# Designing a nanobody against a ferredoxin subunit

The target is the non-heme iron oxygenase ferredoxin subunit from a Chloroflexota bacterium.

Target sequence: MGFRAAEAAVAAADAAASGGGSGDDFEEVADSTVVPEGEVIGVDVAGQHVVVGRVDGQVYAIGGICTHQYAELEEGGLDGEIVMCPLHDSGFNIKTGAAVRLPASTPVPTYAVKEENGKIYVGRQPAAQS

Starting nanobody, numbered sequentially: QVQLVESGGGVVQAGGSLRLSCAASGSISRISPMAWYRQAPGNVRRLVAAINSAGTRTNYEDSVRGRFTISRDNAENTVSLQMNSLKPEDTAIYYCNVKFTGLGTKVFENSWGQGTQVTVSS

The two are predicted to dock like this:
């Protein structure tokens, strides 16, 4: 992918830190310490099942239900950036929500996420998907 | 704190049936799906079947579909696995799994049973 990391990081930081986003859009879900590098957890965000994982020091959040057979994705773990479904080994990119390993072919939504003062916050609304 | 009590394992001839049962008790704020996993010797533990909190959606591993039926009784917080047409390949330790959130937390936690042995002889 041809995205420059610096531009992406500035845009994400502006959206997360600017106060242009409302505090009402985010829920505190966990202490940062409960998501070690390369691990995922399942969290309840406004009644939605969401998976939060840490890759290369950064947290990401996606819909936590496999689109093939509706298994909970935190049970499959991470293989690099790919959250694995425990039932049939479907895989989803944790950064984009894209279905990248069959049999699942429909993406999961992404969620805004931020990490501040040792806490993880997840947006209540899933992000638009491409 | 959640405690799980499993029952129903044992030794059975190929083609036979067993029914596993697992009752969850303790302080539960929100209960998620309940599930059965199994672990055969030398293998990782794998999901066998899961059922959502309302009991309206079920998932099965392909090798058990049509032979195993998962069900739950929400009044008793009990999940069961009816296992029919058993094969030697079904021999494993079967584990009950419940996911839940406690009071004041949003992180789903797992509670696991101690496991119950199912042995299918040919």
């Amino acid at each position: 992918m041809g995205f420059r990391a610096a531009e992406a990081a500035v845009a994400a930081a502006d959206a997360a830190a600017s106060g242009g986003g409302s505090g009402d859009d985010f829920e505190e879900v966990a202490d940062s310490t409960v998501v070690p590098e390369g691990e995922v957890i399942g969290v309840d965000v406004a009644g939605q099942h969401v998976v939060v994982g840490r890759v290369d020091g950064q947290v990401y959040a996606i819909g936590g239900i496999c689109t093939h057979q509706y298994a909970e994705l935190e049970e499959g773990g991470l293989d690099g950036e790919i959250v694995m479904c425990p039932l049939h080994d479907s895989g989803f990119n944790i950064k984009t929500g894209a279905a990248v390993r069959l049999p699942a072919s429909t993406p999961v939504p992404t969620y805004a996420v931020k990490e501040e003062n040792g806490k993880i916050y997840v947006g209540r609304q899933p992000a638009a998907q491409s | 704190q959640v405690q799980l009590v499993e029952s129903g394992g044992g030794v059975v001839q190929a083609g036979g049936s067993l029914r596993l049962s697992c009752a969850a008790s303790g302080s539960i704020s929100r209960i998620s799906p309940m599930a059965w996993y199994r672990q055969a010797p030398g293998n990782v533990r794998r999901l066998v079947a899961a059922i959502n909190s309302a009991g309206t959606r079920t998932n099965y591993e392909d090798s058990v579909r049509g032979r195993f039926t998962i069900s739950r009784d929400n009044a008793e917080n009990t999940v069961s696995l009816q296992m029919n047409s058993l094969k030697p390949e079904d021999t494993a330790i079967y584990y009950c799994n419940v996911k839940f959130t406690g009071l004041g937390t949003k992180v789903f936690e797992n509670s696991w049973g101690q496991g119950t042995q199912v042995t299918v002889s040919s």

All structures and outcomes here are computed predictions, not experimental measurements.

## CDR3 and its surroundings

Problem: Is changing the binder's phenylalanine 108 to glutamine neutral for predicted binding?

Solution: No, it is detrimental, and the starting design remains the incumbent. In CDR3, Phe108 lies against the target's Gly42, Val43, Asp44 and His49, with a backbone hydrogen bond to Gly42. The glutamine variant cannot be placed reliably, suggesting that a flexible polar chain replaces the ring poorly.

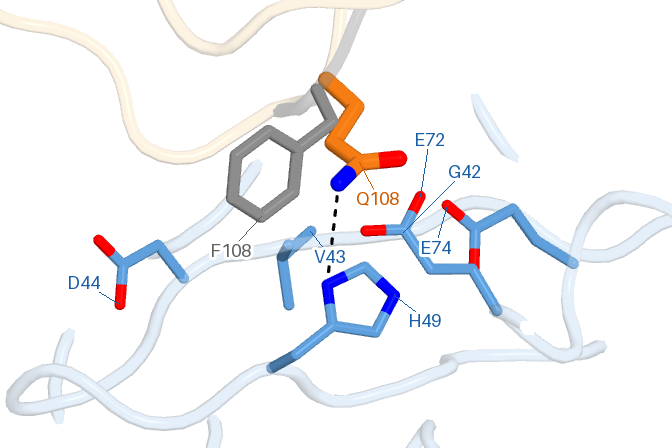
Phenylalanine 108 to glutamine near target Gly42 and His49, with the old side chain gray, the new orange and target residues blue. Dashes in these pictures mark polar contacts in a single prediction; some don't hold up in repeat predictions, and the text doesn't count them.

Problem: With lysine 99 to tyrosine and lysine 106 to aspartate, is predicted binding better, worse or the same?

Solution: Far worse. These CDR3 lysines form salt bridges, Lys99 with the target's Glu72, Glu74 and Glu75, and Lys106 with its Glu27. The variant's placement is uncertain. Losing positive charge beside these acids probably hurts, though neither substitution is isolated.

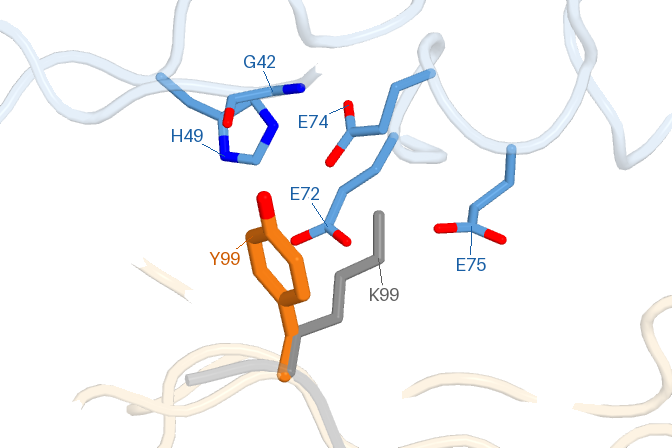
Lysine 99 to tyrosine, laid onto the earlier pose, near target Glu72, Glu74 and Glu75.

Problem: Is serine 53 to arginine, with lysine 106 to arginine, predicted to favor binding?

Solution: It is roughly neutral, so the incumbent stays. CDR2 position 53 has no lasting target contact either way. Arg106 preserves the positive charge, the salt bridge to target Glu27, the packing against Val29 and the backbone hydrogen bond with Asp44.

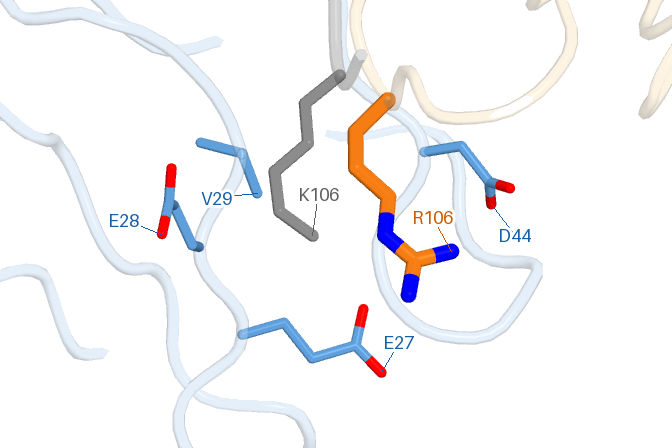
Lysine 106 to arginine near target Glu27, Val29 and Asp44, with the old binder laid onto the new pose.

## CDR1 and CDR3 at the acidic surface

Problem: Is predicted binding weaker or stronger with proline 33 to lysine and lysine 99 to arginine?

Solution: Much stronger, and this variant becomes the incumbent. In CDR1, Pro33 rests against the target's Glu72, whereas Lys33 forms a salt bridge with Glu75. Arg99 bridges to Glu72 and Glu74 and packs against Glu74 and Glu75, while the binder's Asn110 loses its hydrogen bond to Glu75. Extra positive charge plausibly suits this acidic cluster, but the credit belongs to the pair.

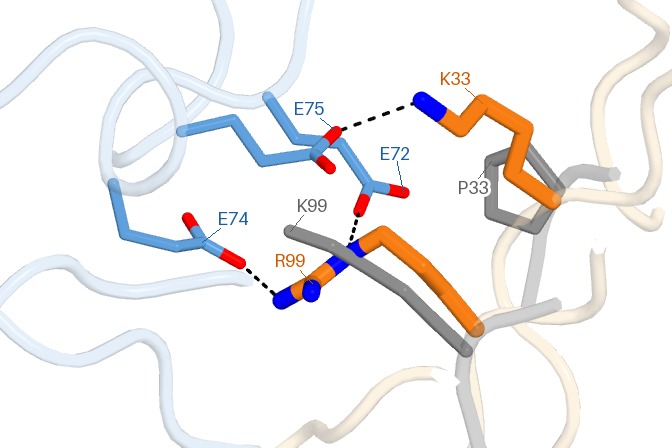
Proline 33 to lysine and lysine 99 to arginine near target Glu72, Glu74 and Glu75.

Problem: Is isoleucine 31 to leucine, with lysine 33 to proline, neutral in the prediction?

Solution: No, it is strongly detrimental. Neither residue at CDR1 position 31 engages the target steadily. Proline returns to packing against target Glu72 and gives up the Glu75 salt bridge, the likelier cause.

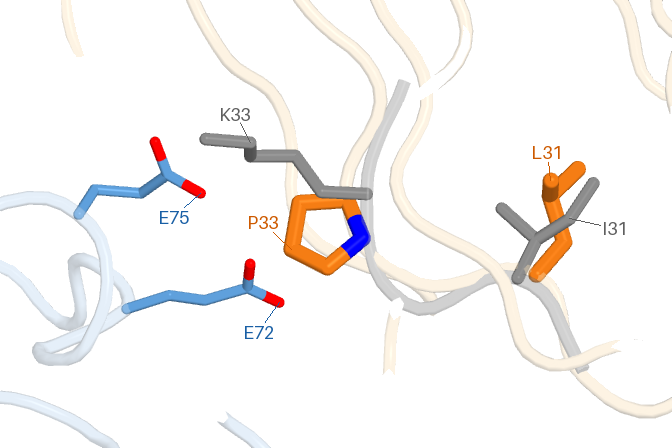
Isoleucine 31 to leucine and lysine 33 to proline, with target Glu72 and Glu75.

Problem: Does phenylalanine 108 to arginine leave modelled binding better, worse or the same?

Solution: Far worse. The ring that covers the target's Gly42 to Asp44 strand is gone, and no dependable pose emerges. Even with acids nearby, charge apparently cannot replace aromatic packing.

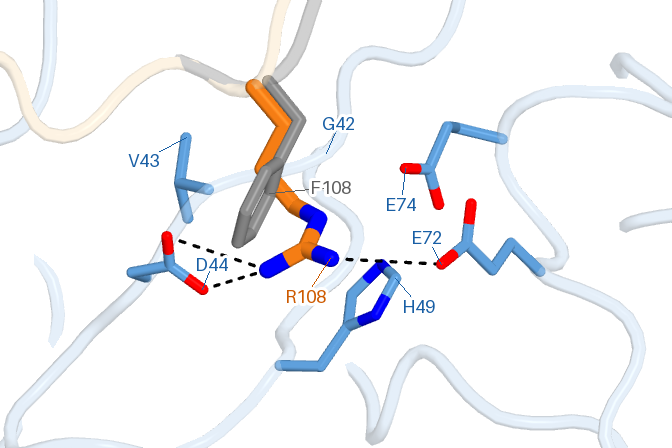
Phenylalanine 108 to arginine near target Gly42, Val43, Asp44 and His49.

Problem: Is serine 32 to glycine, with lysine 33 to glycine, expected to favor binding?

Solution: No, it is unfavorable. CDR1 loses Ser32's hydrogen bond to target Glu72 and Lys33's salt bridge to Glu75. Gly33 only grazes Glu72, though the binder's Arg99 now packs there. Adjacent glycines may also loosen the loop.

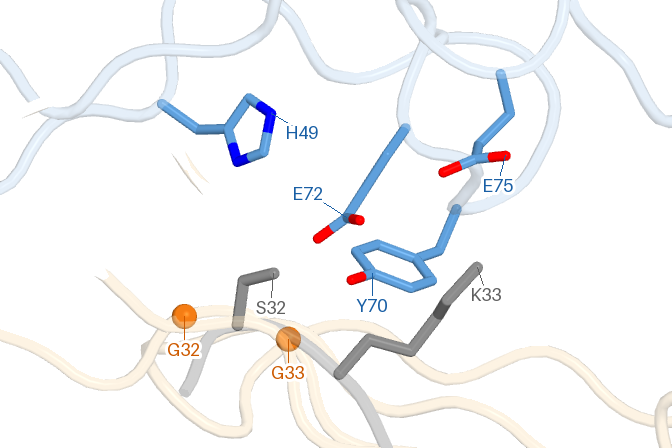
Serine 32 and lysine 33 to glycine near target Glu72 and Glu75.

Problem: Weaker or stronger in the prediction: the binder with lysine 106 to isoleucine?

Solution: Much weaker. Lys106 packs against the target's Glu27 and Val29 and pairs its charge with Glu27. Isoleucine offers only hydrocarbon, and the pose becomes uncertain. Since the Arg106 variant holds up, positive charge on a long chain seems important.

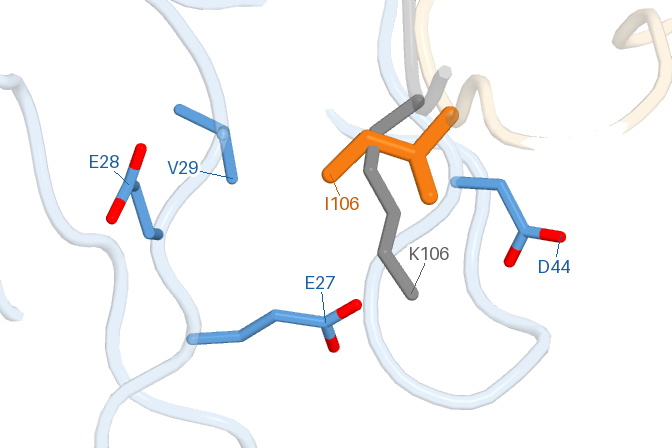
Lysine 106 to isoleucine near target Glu27, Val29 and Asp44.

Problem: Is serine 32 to phenylalanine neutral for computed binding?

Solution: No, it is strongly detrimental. The hydrogen bond to target Glu72 disappears. The ring settles against Asp44, and the binder's Arg30 stops packing there, suggesting that bulk crowds a neighbor.

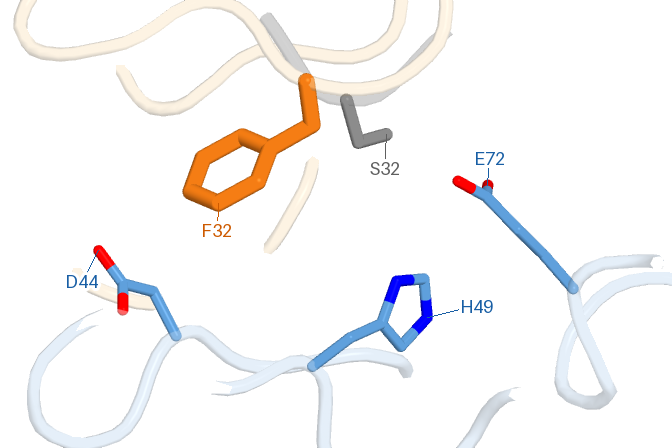
Serine 32 to phenylalanine near target Asp44, His49 and Glu72.

Problem: With lysine 33 to proline and threonine 105 to serine, is predicted binding better, worse or the same?

Solution: Far worse. CDR3 position 105 makes no consistent contact before or after. Proline again trades the salt bridge with target Glu75 for packing against Glu72, and new hydrogen bonds from the binder's Arg65 to Gln69 and Asn110 to Glu75 do not compensate. Both variants restoring proline fall sharply, which points to Lys33, although each carries another substitution.

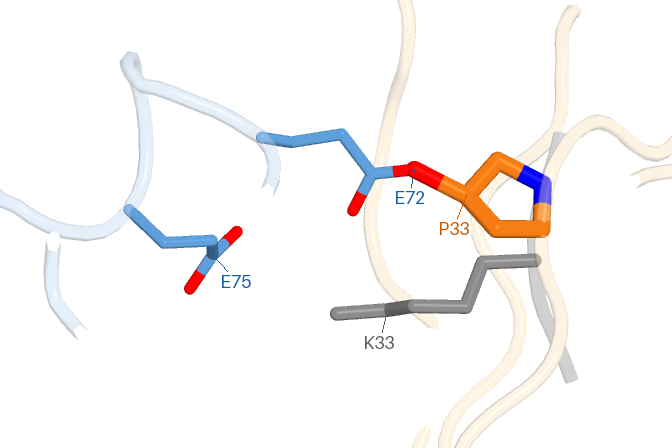
Lysine 33 to proline near target Glu72 and Glu75.

Problem: Is serine 32 to proline predicted to favor binding?

Solution: No, it is highly unfavorable. Proline cannot donate a hydrogen bond and merely brushes target Glu72, while the binder's Arg99 loses its packing against Glu75. The glycine variant also loses this bond but suffers less, so proline's rigidity may add a cost.

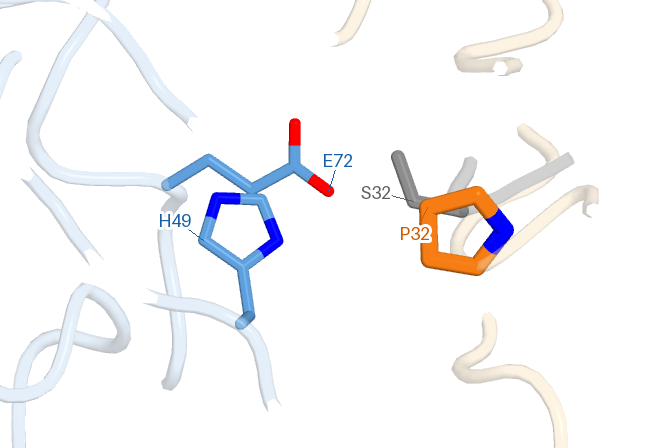
Serine 32 to proline near target His49 and Glu72.

## CDR2 and CDR3 contacts

Problem: Weaker or stronger in the prediction: the binder with arginine 57 to glycine?

Solution: Neither, and the incumbent stays. CDR2's Arg57 leans on the target's Tyr70. Glycine gives that up, while the binder's Lys33 gains a backbone hydrogen bond to Glu72. The arginine's packing appears dispensable, or is offset.

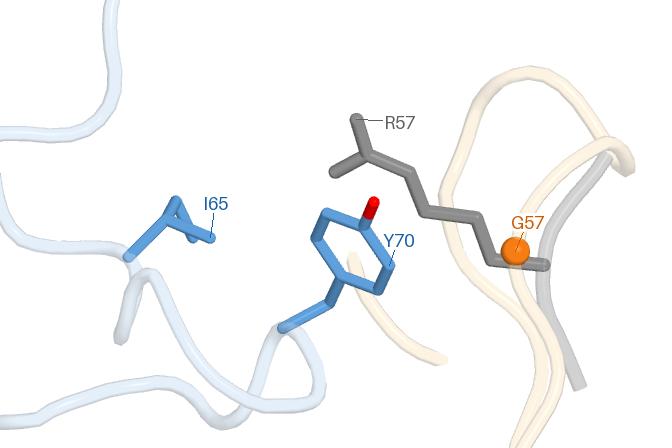
Arginine 57 to glycine near target Ile65 and Tyr70.

Problem: Is phenylalanine 108 to alanine, with asparagine 110 to arginine, neutral for modelled binding?

Solution: No, it is strongly detrimental. Alanine removes the ring from the target's strand, and arginine replaces a CDR3 residue in marginal contact with Glu75. The variant has no reliable placement. Earlier results implicate the missing ring, but Arg110 may contribute.

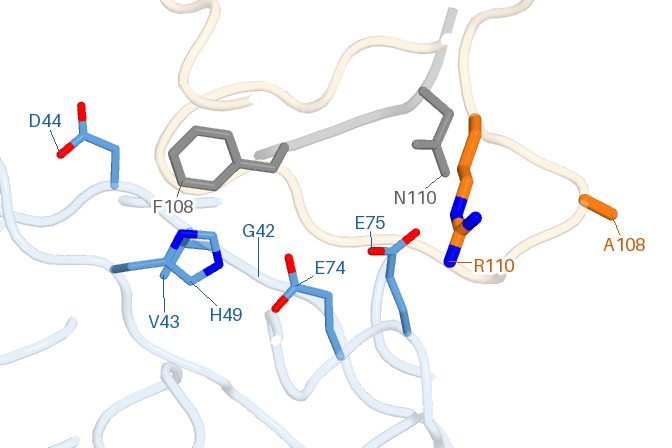
Phenylalanine 108 to alanine and asparagine 110 to arginine, laid onto the earlier pose, near target Gly42, His49 and Glu75.

Problem: With arginine 99 to threonine and valine 107 to histidine, is predicted binding better, worse or the same?

Solution: Far worse. Short, uncharged Thr99 loses the salt bridges to target Glu72 and Glu74. Val107 packs against the target's hydrophobic Ile41, whereas the more polar histidine only skims it and nearby residues. Either loss could be responsible.

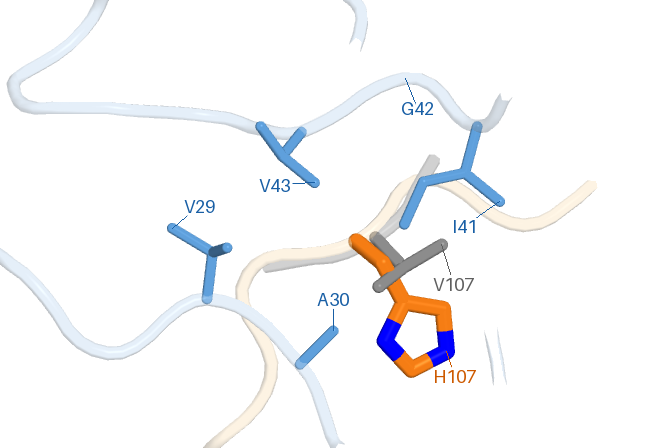
Valine 107 to histidine near target Val29, Ile41, Gly42 and Val43.

Problem: Is phenylalanine 108 to threonine expected to favor binding?

Solution: No, it is highly unfavorable. Threonine keeps the ring's target partners and adds hydrogen bonds to Gly42 and Glu74, but the binder shifts. Its Ser32 loses the bond to Glu72, Lys33 switches from Glu75 to Glu72, and Arg30 stops packing against Asp44, while framework residues gain contacts with Tyr70 and His88. The ring may help position the whole nanobody.

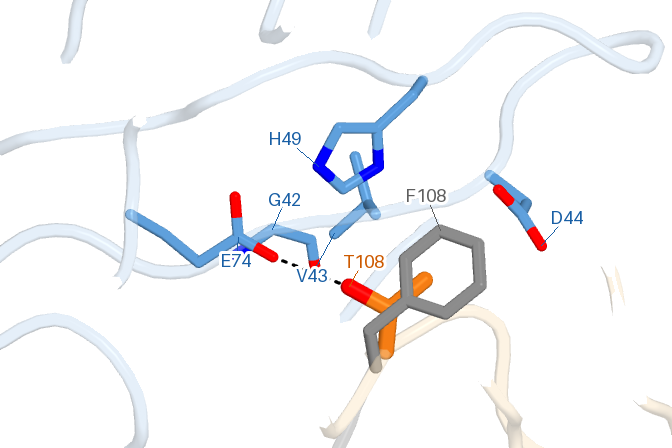
Phenylalanine 108 to threonine near target Gly42, His49 and Glu74.

## CDR1 and CDR2 at the target's strand and loops

Problem: Weaker or stronger in the prediction: the binder with arginine 30 to glutamine?

Solution: Weaker. CDR1's Arg30 forms a salt bridge with target Asp44 and a hydrogen bond to the Gly47 backbone, packing against both. Glutamine retains only faint contact with Asp44, probably lacking the charge and reach.

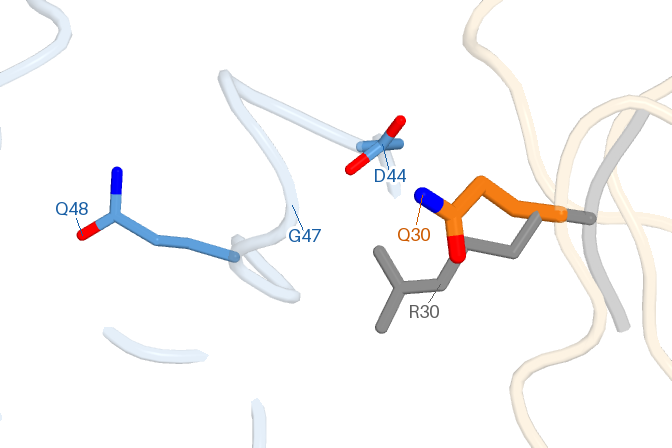
Arginine 30 to glutamine near target Asp44, Gly47 and Gln48.

Problem: Is asparagine 59 to glycine neutral for predicted binding?

Solution: No, it is beneficial, and this variant becomes the incumbent. CDR2's Asn59 hydrogen-bonds to the backbone of target Gln69, whereas glycine only lightly touches Gln69, Tyr70 and Leu87. Elsewhere, the binder's Ser32 gains a backbone hydrogen bond to Tyr70, Lys33 packs against Tyr70, and framework Tyr37 bonds to Glu75. Removing the side chain may let the target's loop sit closer.

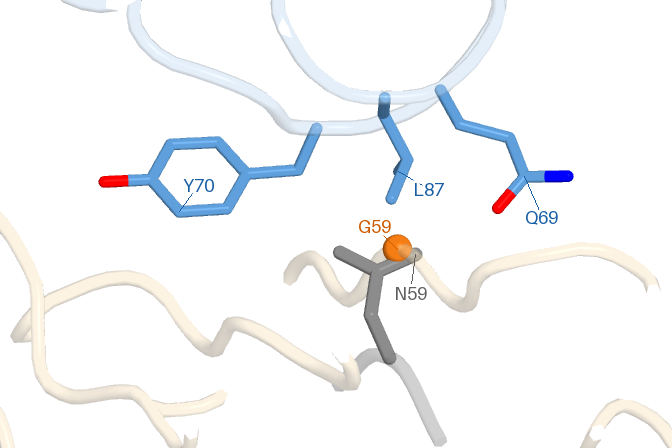
Asparagine 59 to glycine near target Gln69, Tyr70 and Leu87.

## The complete interface

The best design carries proline 33 to lysine, asparagine 59 to glycine and lysine 99 to arginine. It is predicted to bind far better than the start, with a confidently modelled interface.

Final sequence: QVQLVESGGGVVQAGGSLRLSCAASGSISRISKMAWYRQAPGNVRRLVAAINSAGTRTGYEDSVRGRFTISRDNAENTVSLQMNSLKPEDTAIYYCNVRFTGLGTKVFENSWGQGTQVTVSS

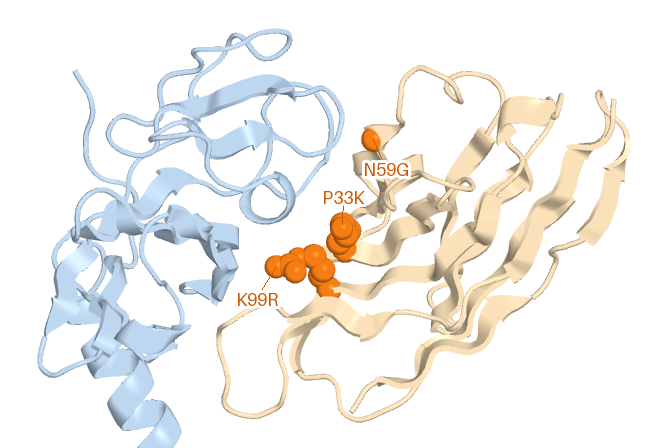
The final complex, with the target pale blue, the binder pale orange and side chains that differ from the start as orange spheres.

## What this target wants

The predictions favor long, positive binder side chains facing the target's acids: Lys33 and Arg99 at Glu72, Glu74 and Glu75, Arg30 at Asp44, and lysine or arginine at 106 beside Glu27. Along the target's Ile41 to Asp44 strand, they favor Phe108 and, less certainly, hydrophobic Val107, with backbone hydrogen bonds from binder positions 106 and 108. They also favor small, polar Ser32 beside target Glu72 and glycine at 59 beside the Gln69 and Tyr70 loop, while binder position 57 appears tolerant.

The predictions argue against removing those positive charges, placing bulk or proline at binder position 32, restoring proline at 33, or exchanging Phe108 for a small, polar or charged residue.